Side-chain substitutions in a nanobody against an S4 domain protein

A surface that mixes exposed hydrocarbon with amides, charges and bare backbone poses an awkward chemical problem: a binder must cover the greasy parts without burying a polar group unpartnered. Such a site, made of strands, loops and helices, was the one a nanobody faced on an RNA-binding S4 domain-containing protein from a Rikenellaceae bacterium. All structures and effects on binding described here came from computation, and none was measured.

Target sequence: MNRPELQGLGLPERCTLPTESSDKEDDCVRVLRDELGGMAERKLLYTKLVNVLGITDSYARTKVARSISKGVILCNDNSIVTLP

Starting nanobody: QVQLQESGGGTVQPGGSLKLSCSAAPELMRRLNYMGWFRQAPGQEREFVAGINLRDDRTYYADSVKGRFTISRDNAMNAVYLQMNSVKAEDTAVYYCAAIRIVTSSGRRSIEDYWGQGTQVTVSS

Numbering is sequential along each chain, with no antibody scheme applied. In the starting model, the nanobody's CDR3 lay across target M39, L74, N76 and T82, while framework residues covered the neighboring stretch from E35 to L44. Each mutant was compared with the parent, meaning the best design up to that point. Substituted residues always belong to the nanobody, and the residues they touch to the target.

The first mutant was A98->W / A99->Y / D113->N, all in CDR3. A98 had rested on target M39, A99 had only grazed it, and D113 had hydrogen-bonded to N76 and N78 while lying against I80. The mutant ranked far worse and could not be placed reliably on the target. Two large rings may have overfilled the space near M39, although the lost charge at 113 could also have mattered.

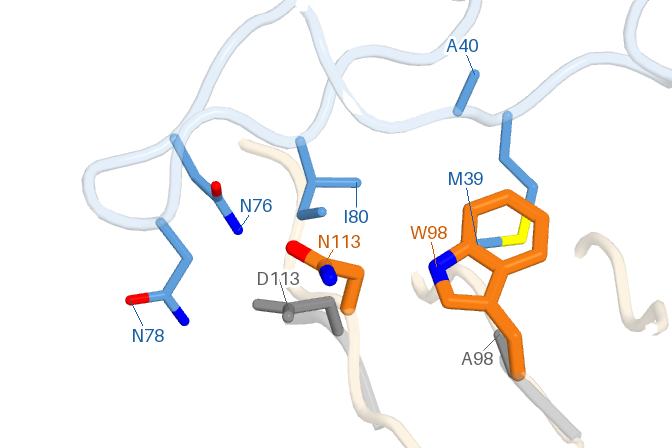
D113->N and A98->W laid onto the parent's pose near target M39, N76, N78 and I80, with old side chains gray, new ones orange and target residues blue. Each close-up shows one of several predicted models, with close polar atoms joined by dashes; the text goes by what most predictions agree on, which may be fewer bonds.

Y34->K / S110->N changed a CDR1 tyrosine that lay against target G38 and M39, and a CDR3 serine with no lasting contact. The pair was predicted to boost binding and became the parent. K34 kept both contacts and added a hydrogen bond to the backbone of L83, while N110 stayed clear and A98 lost touch with M39. Lysine can pack with its carbon chain and donate a hydrogen bond from its tip, a plausible source of the gain, though it was not tested alone.

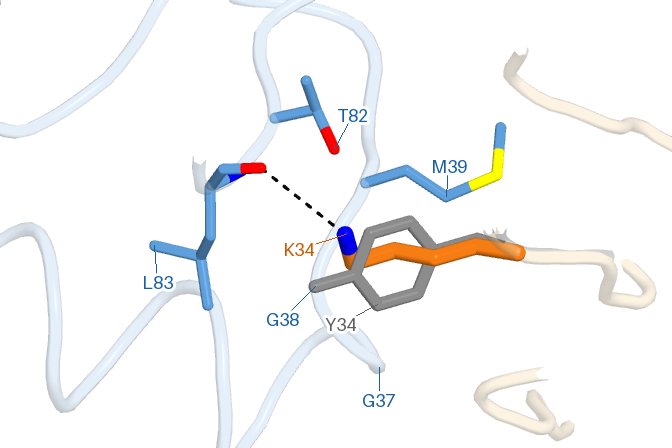
Y34->K beside target G38, M39 and L83.

In N33->S / S106->L / I111->V, only I111 of CDR3 had steadily touched the target, packing on L74, C75, N76 and T82 and making a backbone hydrogen bond to N76. This mutant ranked better, and all three substitutions were carried forward. V111 kept everything but the C75 contact, and S33 and L106 made none. A98 regained M39 as K34 let go of it. Valine is branched like isoleucine and may have fitted the strand more neatly, but the contacts did not clearly explain the gain.

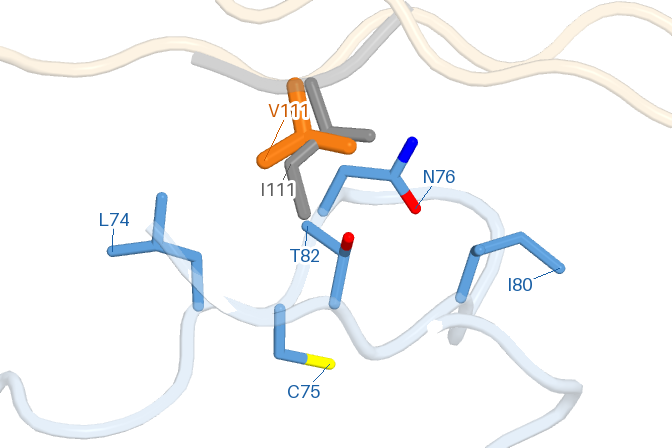
I111->V against target L74, C75, N76 and T82.

A99->L enlarged, on its own, the CDR3 alanine that skimmed target M39. It was predicted to diminish binding sharply, and no dependable complex emerged. A residue with little target contact can still be tightly enclosed, and leucine probably crowded the base of the loop.

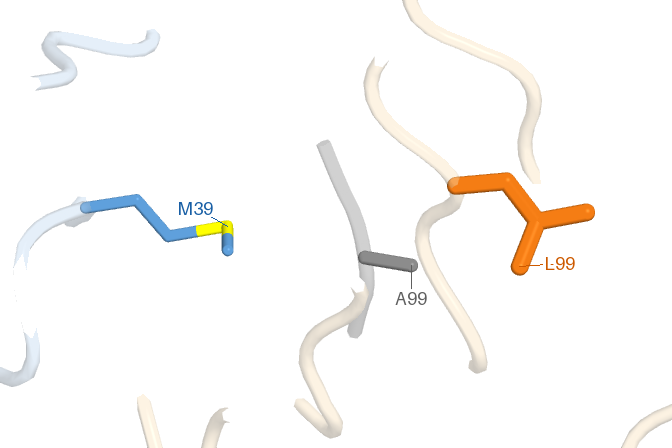
A99->L near target M39.

Next door, I100 packed on target M39 and T82. The substitution I100->T ranked far below the parent, leaving the binding mode uncertain. Threonine keeps the branched shape but brings a hydroxyl, which was probably costly to bury against methionine.

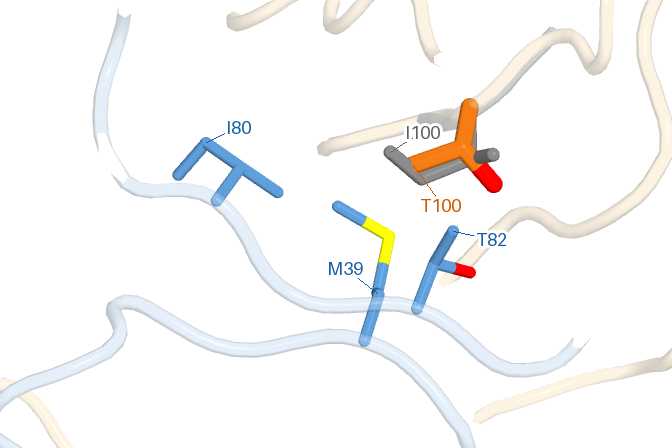
I100->T among target M39, I80 and T82.

K34->Y / R109->P replaced two hydrogen-bond donors. K34 had touched target G38 and bonded to the L83 backbone, while R109 in CDR3 had bonded to the G71 backbone and lain along L74 and P84. The mutant ranked worse. Y34 packed on G38 and L83, P109 reached only L74, and nanobody Y60 picked up target D34. Both hydrogen bonds were gone, and proline's short ring, which cannot donate one, also left P84 behind. These losses probably outweighed the new packing.

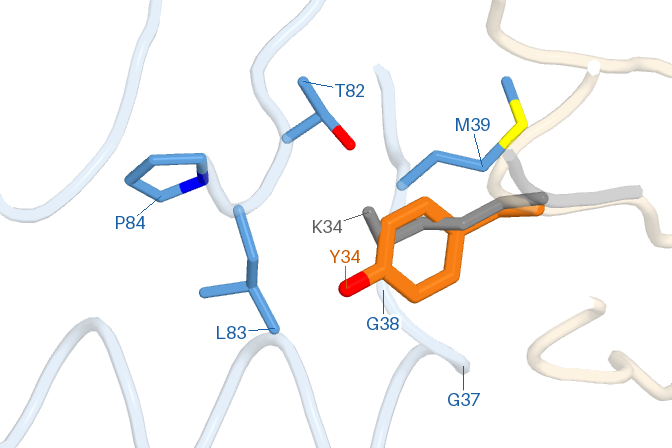
K34->Y near target G38, M39 and L83.

Y60->H / V111->A / E112->A shrank three side chains. Y60 in CDR2 had covered target R33 and G37, V111 had sat on L74, N76 and T82, and E112 had just brushed N76. A large drop in binding was predicted, with no trustworthy placement. Alanine at 111 may have left a gap over the target's strands, but its share could not be separated from the others.

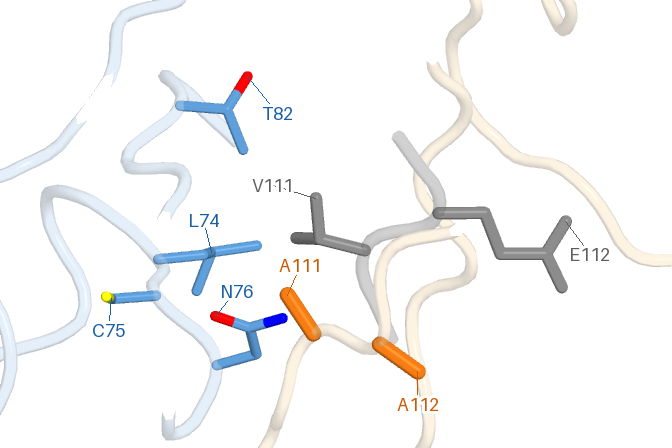
V111->A and E112->A beside target L74, N76 and T82.

I100->M offered another side chain in place of the isoleucine on target M39 and T82. It ranked far worse, and the model failed to settle on a complex. Methionine is hydrophobic but longer, unbranched and more flexible, so greasiness alone did not seem sufficient here.

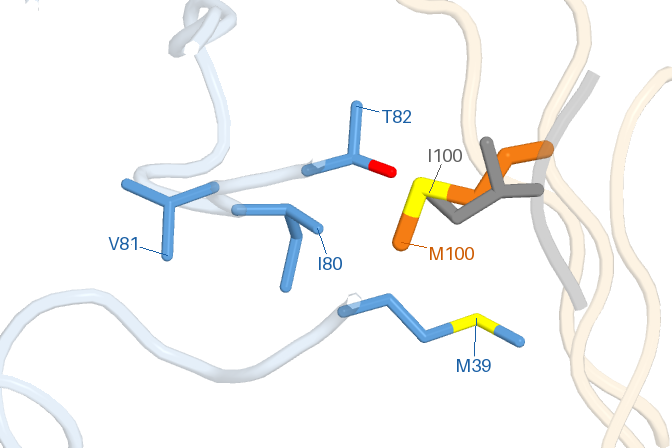
I100->M near target M39, I80 and T82.

I100->V removed a single carbon from that same residue on M39 and T82. This was predicted to boost binding, and the mutant became the parent. V100 kept M39 and gave up T82, while K34 returned to M39 and framework W115 gained contact with target E41. The trim may have let its neighbors sit closer. Together, the variants at 100 suggested a need for a compact, nonpolar side chain branched near the backbone.

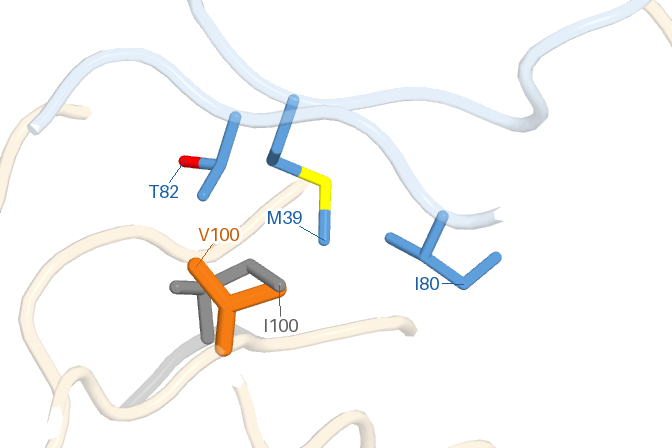
I100->V with target M39, I80 and T82.

K34->T / R109->H / D113->T altered three polar contacts at once. K34 had bonded to the target's L83 backbone and packed on G38, M39 and L83, R109 had bonded to G71, and D113 to N76 and N78. The result ranked far worse, without a credible binding mode. The replacements may have lacked the reach or charge to serve those partners, and none could be blamed individually.

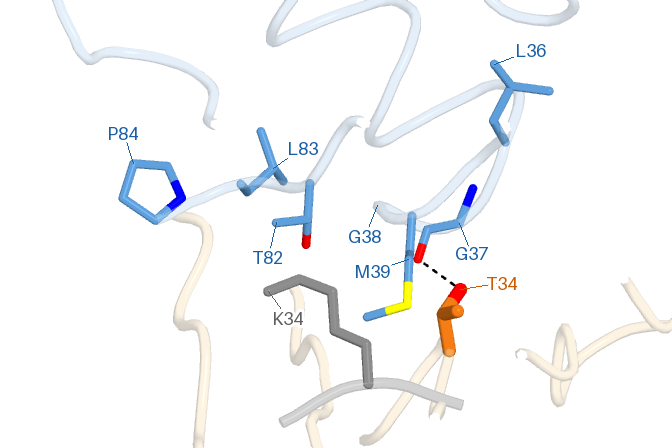
K34->T near target G38, M39 and L83.

K34->Y / D57->G / R58->S exchanged the lysine bonded to target L83, along with two CDR2 residues that had no persistent contact. The mutant ranked about level with the parent, which was retained. Y34 lacked the hydrogen bond but spread over G37, G38, M39 and L83, while G57 and S58 stayed off the target. Broader packing may have compensated, unless the CDR2 changes did. This also cast suspicion on the proline in the earlier K34->Y / R109->P mutant.

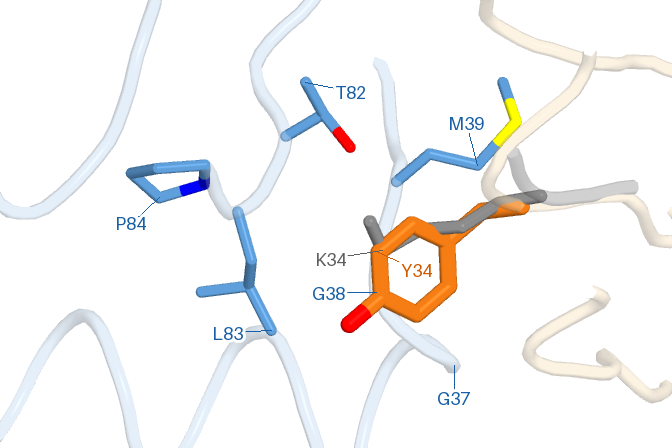
K34->Y over target G37, G38, M39 and L83.

With K34->P / D113->V, nonpolar residues took the places of the lysine bonded to target L83 and the aspartate bonded to N76 and N78. Binding was predicted to diminish greatly, and no convincing complex formed. Neither new side chain can hydrogen-bond, and proline may also have distorted the end of CDR1.

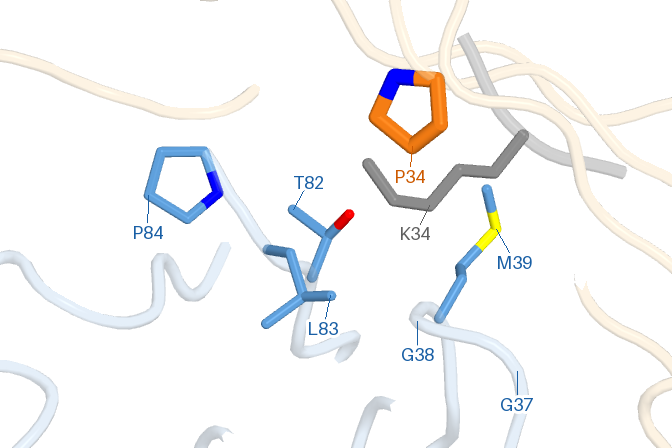
K34->P near target G38, M39 and L83.

A99->D / E112->G involved two CDR3 residues that made only glancing contact, with target M39 and N76 respectively. The mutant ranked far worse, and its position on the target was unresolved. Aspartate, like tyrosine and leucine before it, may have been too large for position 99, with a charge to accommodate as well. Glycine could also have loosened the loop.

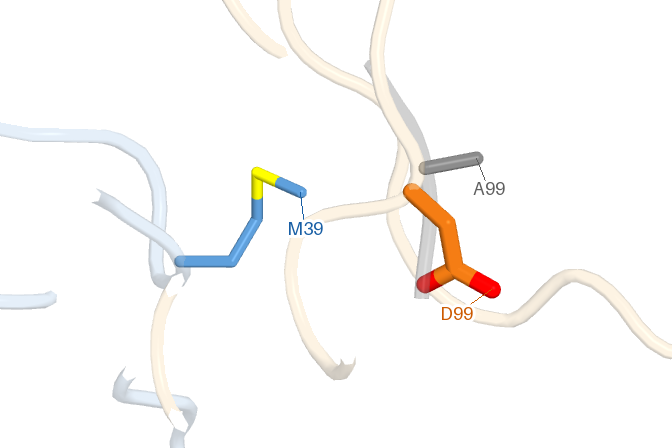
A99->D laid onto the parent's pose near target M39.

I102->L / R109->S / D113->E fell entirely within CDR3. I102 had packed on target L74, T82 and P84, R109 on L74 and P84 with its bond to G71, and D113 had bonded to N76 and N78. The combination ranked far worse. L102 held only P84 and S109 only L74, although E113 preserved the aspartate's contacts. Elsewhere, K34 lost M39 and its L83 hydrogen bond, and W115 lost E41. Thinner packing around L74 and P84, or the longer acid at 113, may have shifted the whole interface.

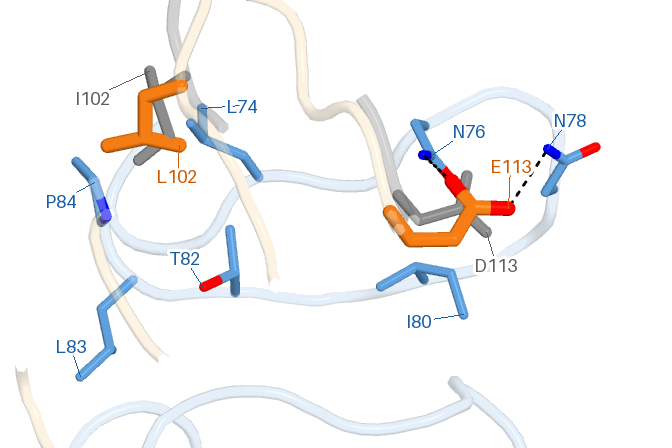
D113->E and I102->L with target L74, N76, N78, T82 and P84.

K34->T / Y60->K / E112->S touched all three CDRs, removing the lysine at target G38, M39 and L83, the ring on R33 and G37, and the glutamate at the fringe of N76. It was predicted to diminish binding severely, with no reliable arrangement of the two proteins. Threonine was perhaps too short to reach L83, and lysine at 60 would have brought a positive charge near R33.

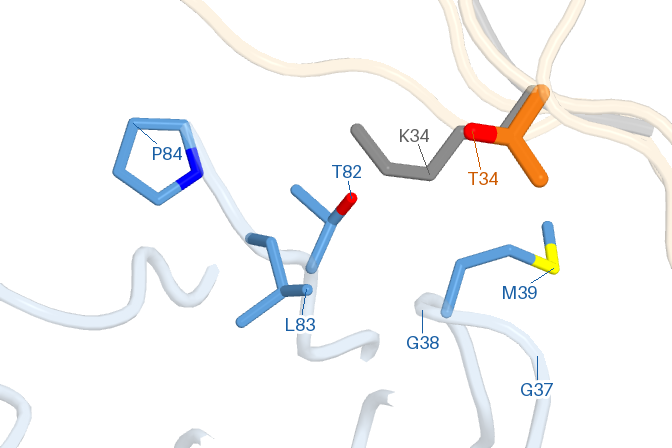
K34->T laid onto the parent's pose near target G38, M39 and L83.

D113->Q tested by itself the aspartate that bonded to target N76 and N78 and leaned on I80. It ranked far worse and gave no secure placement. Glutamine can hydrogen-bond, but it is longer and neutral, so a short carboxylate probably suited these amides best. That fitted the other mutants at 113, among which only the one with glutamate kept a defined complex.

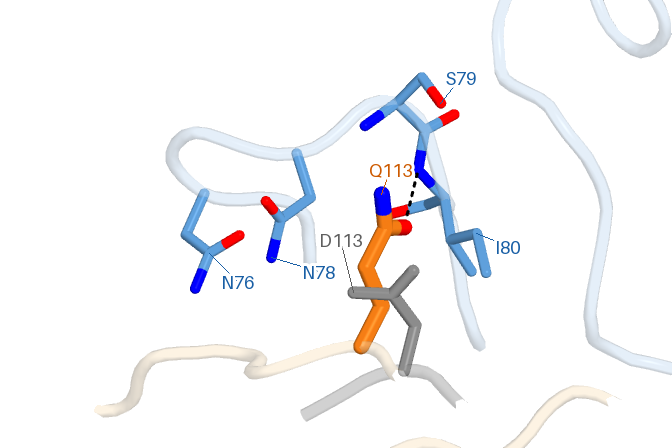
D113->Q beside target N76, N78 and I80.

A98->Q / I102->L replaced the alanine on target M39 and the isoleucine spanning L74, T82 and P84. This mutant ranked far below the parent, and its contacts could not be assigned with confidence. Glutamine may have forced a bulky polar group against M39, while leucine, branching farther from the backbone, may again have fitted poorly.

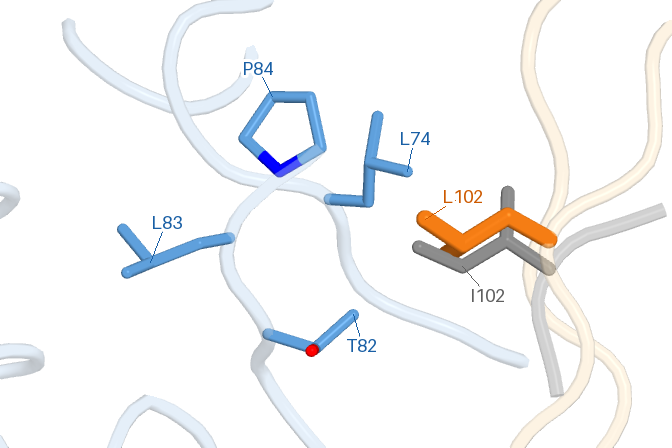
I102->L near target L74, T82 and P84.

The best design overall therefore carried N33->S / Y34->K / I100->V / S106->L / S110->N / I111->V. It ranked far better than the starting nanobody, and its interface was predicted with confidence.

Final nanobody: QVQLQESGGGTVQPGGSLKLSCSAAPELMRRLSKMGWFRQAPGQEREFVAGINLRDDRTYYADSVKGRFTISRDNAMNAVYLQMNSVKAEDTAVYYCAAVRIVTSLGRRNVEDYWGQGTQVTVSS

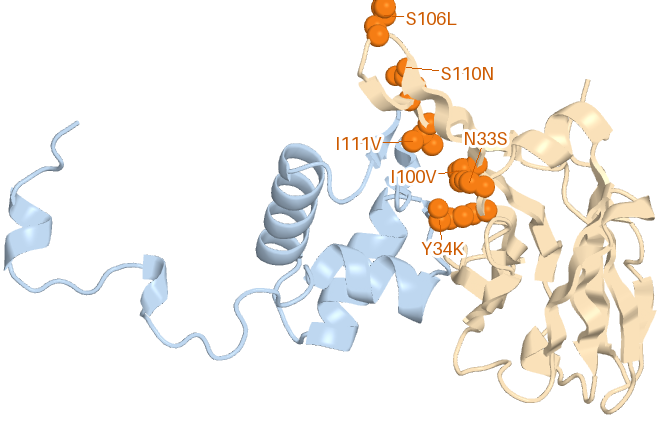
The whole final complex, with the target pale blue, the nanobody pale orange and side chains that differ from the start as orange spheres.

For this target, the predictions favored closely fitted hydrophobic side chains bordered by hydrogen bonds. Around target M39, that meant alanine at nanobody positions 98 and 99 and valine at 100. Over target L74, T82 and P84, it meant I102 and V111, the latter also making a backbone bond to N76. At the rim, they favored D113 for target N76 and N78, R109 for the G71 backbone, and a side chain at 34 able to span G38 to L83, either lysine or, in one combination, tyrosine.

Nanobody Y60 covered target R33 and G37. The framework supplied aromatic packing from F38, F48 and W115 and a salt bridge from R46 to target E41, while D63 remained near the like charge of target E35; none of these framework positions was varied.

The clearest things to avoid, on the evidence of single substitutions, were added bulk at 99, a polar or long unbranched side chain at 100, and glutamine in place of the acid at 113. Enlarging 98, putting leucine at 102, shortening 109, replacing Y60 or cutting 111 to alanine was also disfavored, but only in combination with other changes.